Designing a nanobody against a bacterial Cro/C1-type HTH domain

This site on a bacterial Cro/C1-type helix-turn-helix (HTH) DNA-binding domain-containing protein poses a mixed chemical problem. Its largely helical surface sets lysines among aliphatic and aromatic side chains, so a binder has to cover greasy patches without stranding charges away from water.

The target sequence is: MNKLKLKSFMVLNCDTLETLSKALGITTVTLCYKMNEYKGSEFKQSEIASIKERYNLTPKEIEEIFFN

The starting binder, a 125-residue nanobody, is: QVQLVESGGGSVQAGGSLRLSCAASGQTDGITVVGWFRQAPGKEREGVAALDREEGDPYYADSVKGRFTVSLDNAKNTVYLQMNSLKPEDTALYYCAALVEEPGNDGVYRVKTYWGQGTQVTVSA

Predicted complex (target, then binder):
Amino acid sequence: MNKLKLKSFMVLNCDTLETLSKALGITTVTLCYKMNEYKGSEFKQSEIASIKERYNLTPKEIEEIFFN
Amino acid sequence: QVQLVESGGGSVQAGGSLRLSCAASGQTDGITVVGWFRQAPGKEREGVAALDREEGDPYYADSVKGRFTVSLDNAKNTVYLQMNSLKPEDTALYYCAALVEEPGNDGVYRVKTYWGQGTQVTVSA
Repeated sequence: MNKLKLKSFMVLNCDTLETLSKALGITTVTLCYKMNEYKGSEFKQSEIASIKERYNLTPKEIEEIFFN
Repeated sequence: QVQLVESGGGSVQAGGSLRLSCAASGQTDGITVVGWFRQAPGKEREGVAALDREEGDPYYADSVKGRFTVSLDNAKNTVYLQMNSLKPEDTALYYCAALVEEPGNDGVYRVKTYWGQGTQVTVSA
């Protein structure tokens, strides 16, 4: 996944690590691990869908963030 | 820690232009994304623009595309928002934001958000 692009959409949508993690129902530590791919951590399909809806992402933007 | 100070707000007529500045100071090496958001009275905050520091890719809200330009002067650690073709709907308190990466005790970087006090932009019909 592309951490830099996700962070850019976080700014554009007024999100912090805390508000995004709360919206996904995970801890801030878990979100950091997924964003950094720490020990193979990755976003679940439900979490990607939530981010898509929250940020109104296009299919291209989803591909660029999560499937690059 | 990072401190952000906005300036350049003011009053203009519709169709006018303003340039906002945001000076970053403190431990600025960890800044990876900068941007702007705004809040009008009685409305929720909305993002306006973001710029990644590493690749320089800008991102804009649909409501400002083609009218606003975000830029960064790395030598001055200053973020700019050039606002052209201003409309009354652009009236808001504008805040600068920075996403800073800080190492955690486990070696995994944490993202921390800093923002300033805001600068008022008022656009009259």

All structures and binding outcomes here are computed, and none has been checked by experiment. Each variant is built on, and compared with, the best design so far, which I call the working design.

1. Predicted affinity following Y109F, in CDR3, turns out far lower. The tyrosine has a backbone hydrogen bond to target N36, while the variant cannot be placed reliably on the target. Removing a side-chain hydroxyl need not break a backbone bond, so that contact does not explain the loss.

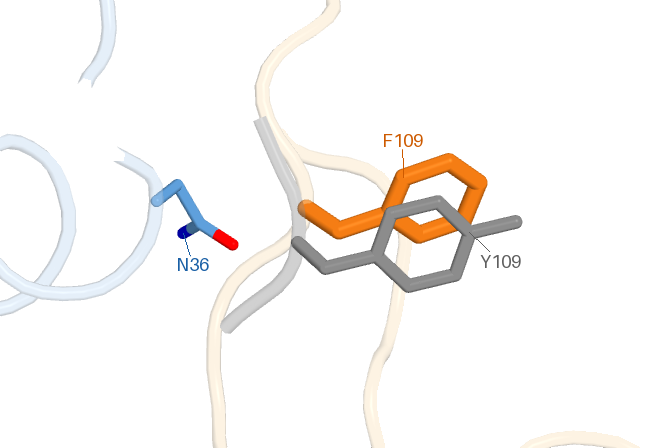
Y109F beside target N36, with the old side chain gray, the new one orange and the target's residues blue. Here and below, any dashes link polar atoms that lie close in one sampled model; the text goes by what most predictions agree on, which may be fewer bonds.

2. In terms of modelled binding, the CDR3 swap R110S is a large step backward. Arginine rests against target C32, and with serine no dependable complex emerges. Serine may be too short to supply that contact or support the loop.

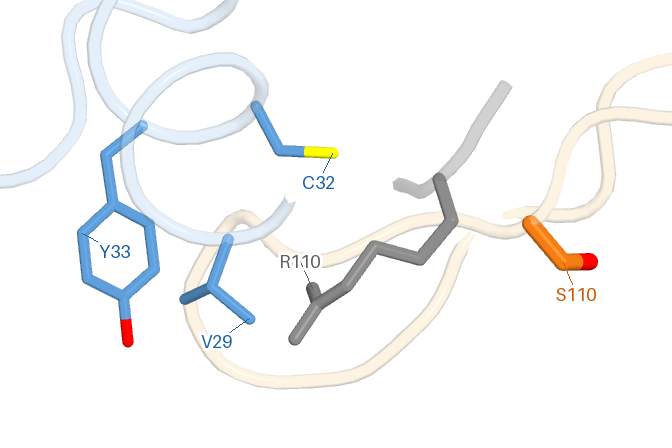
R110S with target V29, C32 and Y33.

3. What V108T and R110N produce in CDR3 is much weaker predicted binding. Valine lies against target Y33, N36 and Y38, and arginine against C32, but the variant's placement is uncertain. Both swaps remove nonpolar surface, and either could be responsible.

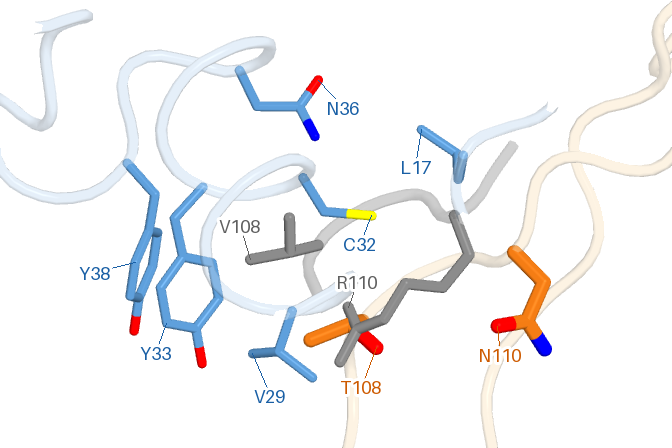
V108T and R110N with target C32, Y33, N36 and Y38.

4. Computed binding strength for the T32D, Y109F and V111L variant seems higher, and it becomes the working design. In CDR1, D32 turns a hydrogen bond with target K7 into a salt bridge and also meets L4. In CDR3, F109 trades the backbone bond for a seat among target K3, L17, C32, M35 and N36, while the longer L111 keeps target K7 and reaches M10 and L17. Contacts shift elsewhere too, with binder D57 losing its salt bridge to target K5. Since Y109F alone fares badly, its effect evidently depends on the accompanying swaps.

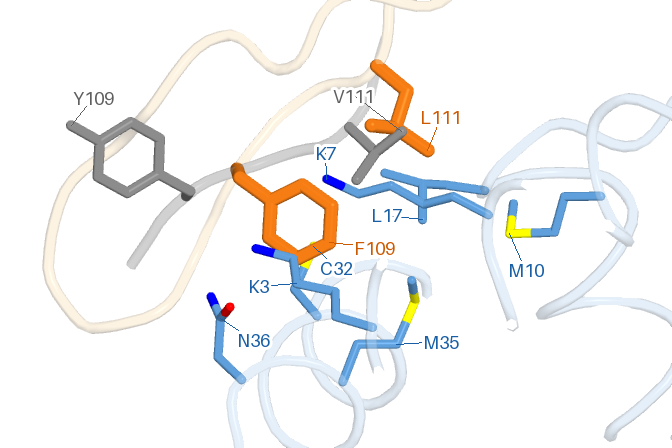
Y109F and V111L with target K3, K7, M10, L17, C32, M35 and N36.

5. D32R with L99I is predicted to leave the binder holding the target far less tightly. D32 pairs with target K7, and L99 in CDR3 covers target K7 and V11; afterward, no trustworthy arrangement is found. Arginine facing lysine suggests repulsion, though the isoleucine could also contribute.

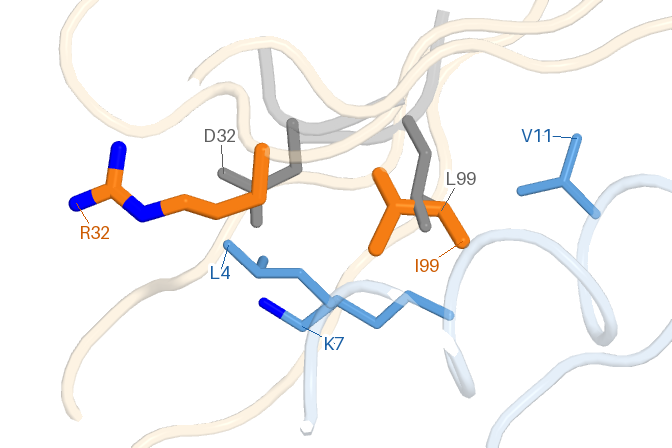
D32R and L99I with target L4, K7 and V11.

6. Expected affinity following A50Y and L111I comes out far lower. A50 in CDR2 only grazes target S8, V11 and L12, and L111 contacts target K7, M10 and L17. The variant has no clear binding geometry. Tyrosine may crowd a narrow gap, or isoleucine's earlier branch may fit poorly.

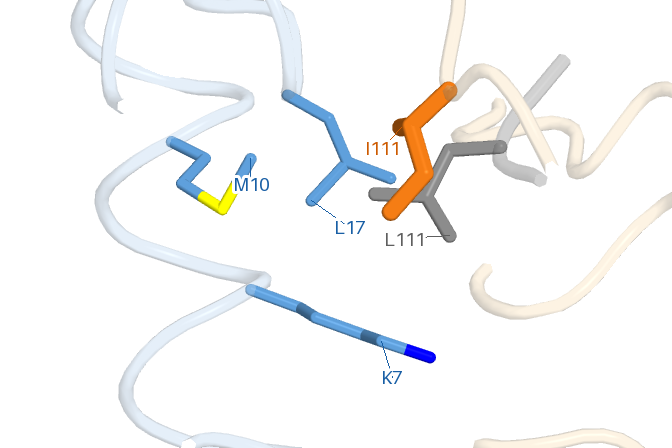
L111I with target K7, M10 and L17.

7. For predicted binding, P58T with T113Y is an improvement, and both swaps carry forward. Position 58 in CDR2 has no lasting target contact either way. T113 in CDR3 has none in the working design, but tyrosine reaches target V11 and T16 and hydrogen-bonds to the backbone of D15. Binder D57 also regains target K5. The ring and hydroxyl offer a plausible explanation, although neither swap is tested alone.

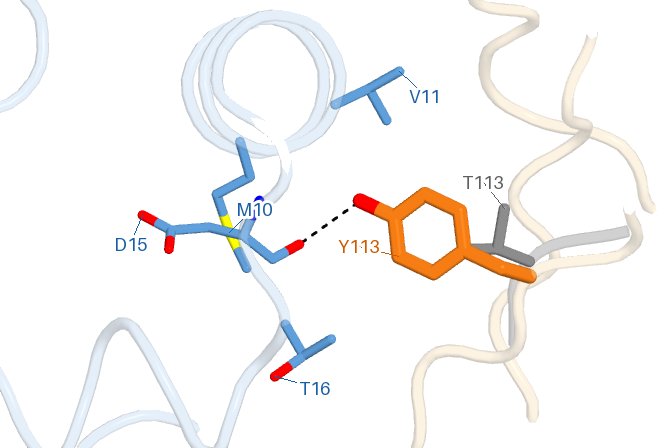
T113Y with target M10, V11, D15 and T16.

8. Together, E54F, E101D and Y113H produce much weaker modelled binding. Position 54 in CDR2 still meets target L4, and position 101 in CDR3 still pairs with target K3 and K7. Histidine keeps target T16 but loses V11 and the D15 bond. Binder F109 also loses target K3 and L17, hinting at a CDR3 shift that cannot be pinned on one swap.

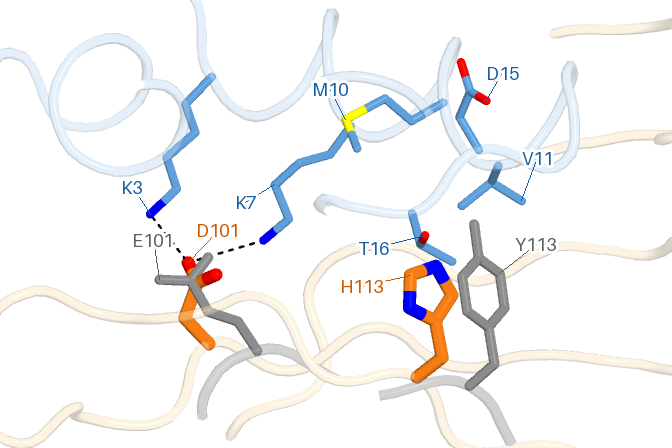
Y113H and E101D with target K3, K7, V11, D15 and T16.

9. Predicted binding strength for the D32E, D106Y and F109G variant seems lower than for the working design. Glutamate preserves the salt bridge to target K7. Position 106 in CDR3 goes from brushing target Y33 and Y38 to no persistent contact. Glycine gives up phenylalanine's whole patch except a faint touch on target C32, which is the likeliest cause, though not an isolated one.

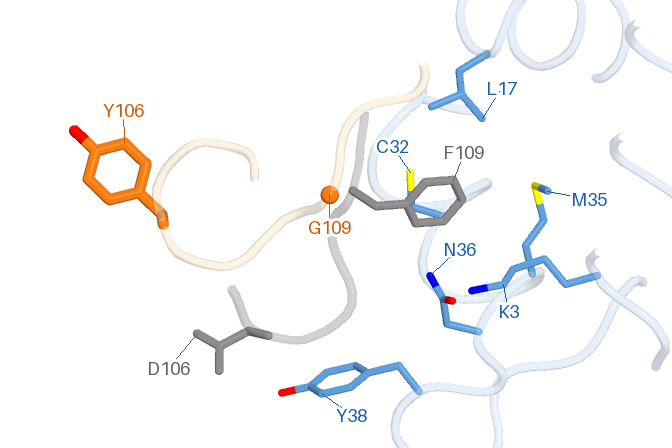
F109G and D106Y with target K3, L17, C32, M35, N36 and Y38.

10. F109W probably leaves the binder gripping less tightly, going by the prediction. Tryptophan keeps all of phenylalanine's partners and adds target K7, so lost contacts do not explain this. The larger ring may fit less comfortably.

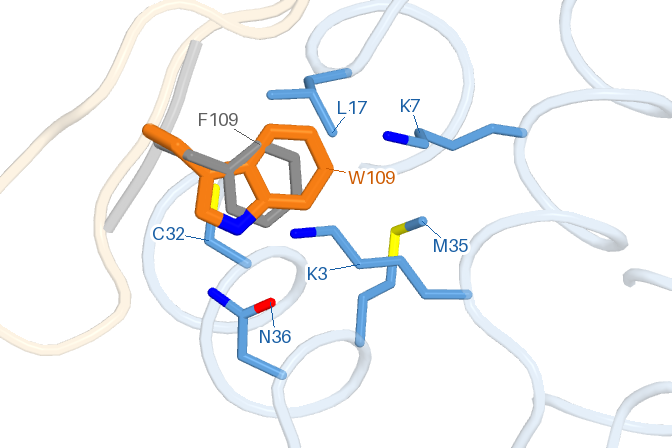
F109W with target K3, K7, L17, C32, M35 and N36.

11. Computed affinity following D32T, V33P and G107H turns out lower. In CDR1, proline keeps valine's contacts with target K7, S8 and V11 and adds L4. In CDR3, histidine retains the backbone bond to target N36 and adds Y33 and Y38. Threonine, however, forfeits the salt bridge to target K7. That loss, or backbone strain from the other swaps, may outweigh the added contact.

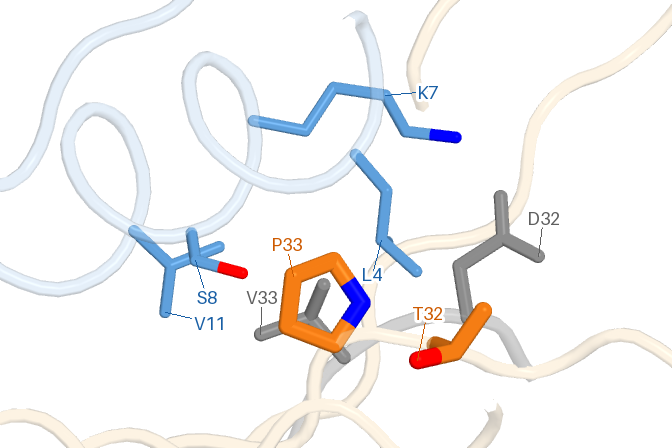
V33P and D32T with target L4, K7, S8 and V11.

12. In terms of expected binding, D52Y in CDR2 is a big step backward. Both side chains lie against target L4, and the variant even gains contacts elsewhere, so the contacts leave the drop unexplained. There may be too little room for an aromatic ring.

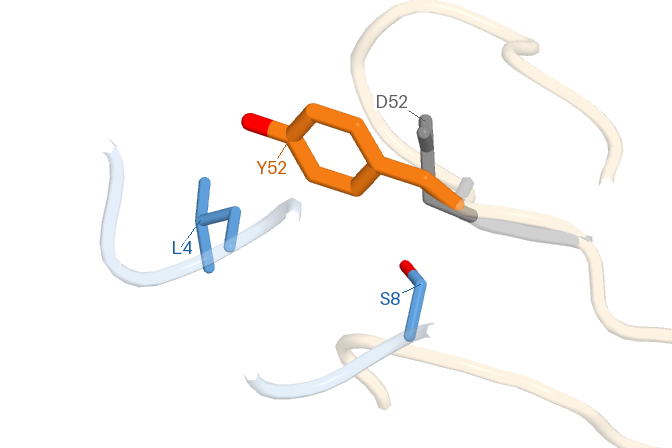
D52Y with target L4 and S8.

13. What G35A and L111T produce is far weaker predicted binding. Position 35 in CDR1 skims target V11 before and after. Threonine at 111 keeps target L17 but loses K7 and M10. A shorter, more polar side chain plausibly suits this greasy patch poorly, though the added methyl at 35 may matter too.

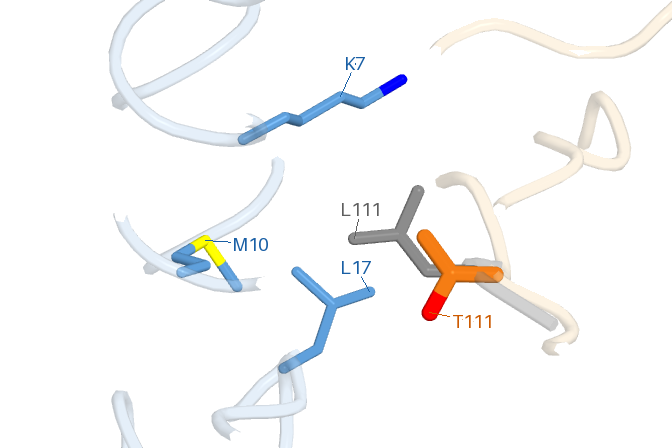
L111T with target K7, M10 and L17.

14. Modelled binding strength for the D57N variant seems about level with the working design, so the swap is not kept. This CDR2 position goes from a salt bridge with target K5 to a glancing contact, suggesting that the charge pair adds little.

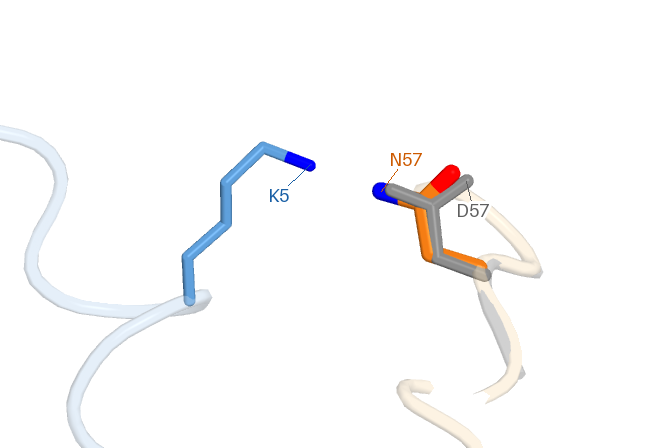
D57N with target K5.

15. D106P is expected to leave the binder holding the target more tightly, and it joins the working design. Aspartate only brushes target Y33 and Y38, whereas proline sits against Y38, and binder V108 gains contact with target Y33. Proline's nonpolar ring suits an aromatic neighbor and may also steady CDR3.

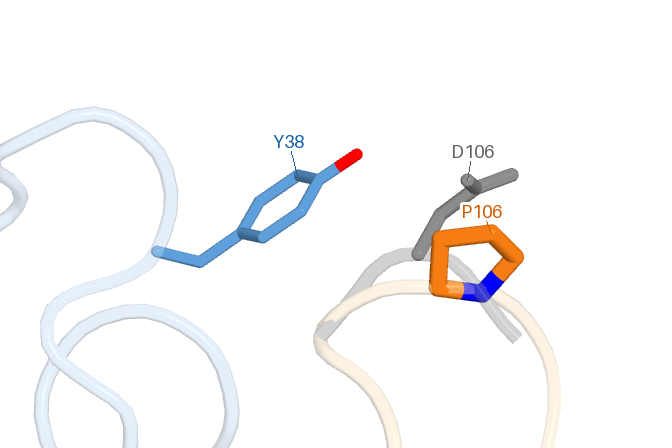
D106P with target Y38.

16. Predicted affinity following D52S turns out essentially unchanged, and the working design keeps aspartate. Serine maintains the contact with target L4, although binder E54 loses its own. Taken with D52Y, this suggests that size matters more than charge here.

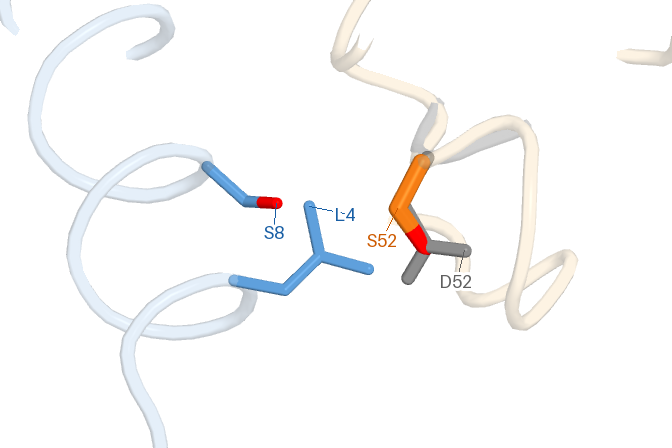
D52S with target L4 and S8.

The best design overall is variant 15, which carries T32D, P58T, D106P, Y109F, V111L and T113Y. Its interface is confidently modelled, and its predicted binding is far better than that of the starting nanobody.

Its sequence is: QVQLVESGGGSVQAGGSLRLSCAASGQTDGIDVVGWFRQAPGKEREGVAALDREEGDTYYADSVKGRFTVSLDNAKNTVYLQMNSLKPEDTALYYCAALVEEPGNPGVFRLKYYWGQGTQVTVSA

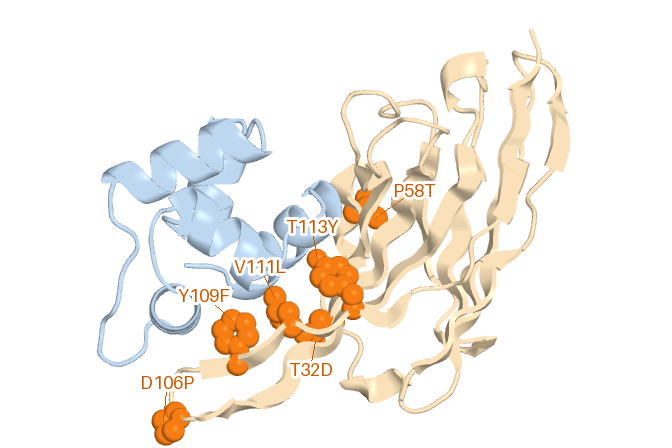
The final complex, with the target pale blue, the binder pale orange and side chains that differ from the start as orange spheres.

For this target, the predictions favor nonpolar CDR3 contacts supported by well-placed acids. Binder F109 and L111 cover the patch around target M10, L17, C32 and M35, while P106 and V108 meet target Y38 and Y33. Binder Y113 offers a ring to target V11 and a hydrogen bond to the D15 backbone. Binder D32 and E101 pair with target K7, and E101 also with K3, whereas the charges at binder 52 and 57 appear dispensable. Of the retained swaps, only D106P shows a benefit on its own.

The predictions disfavor extra bulk, namely tyrosine at binder 52 and tryptophan at 109, as well as serine in place of R110 in the starting design. On the less direct evidence of combined swaps, they also favor keeping an acid at 32, a small residue at 50, a ring at 109, leucine rather than a beta-branched residue at 111, and tyrosine rather than histidine at 113.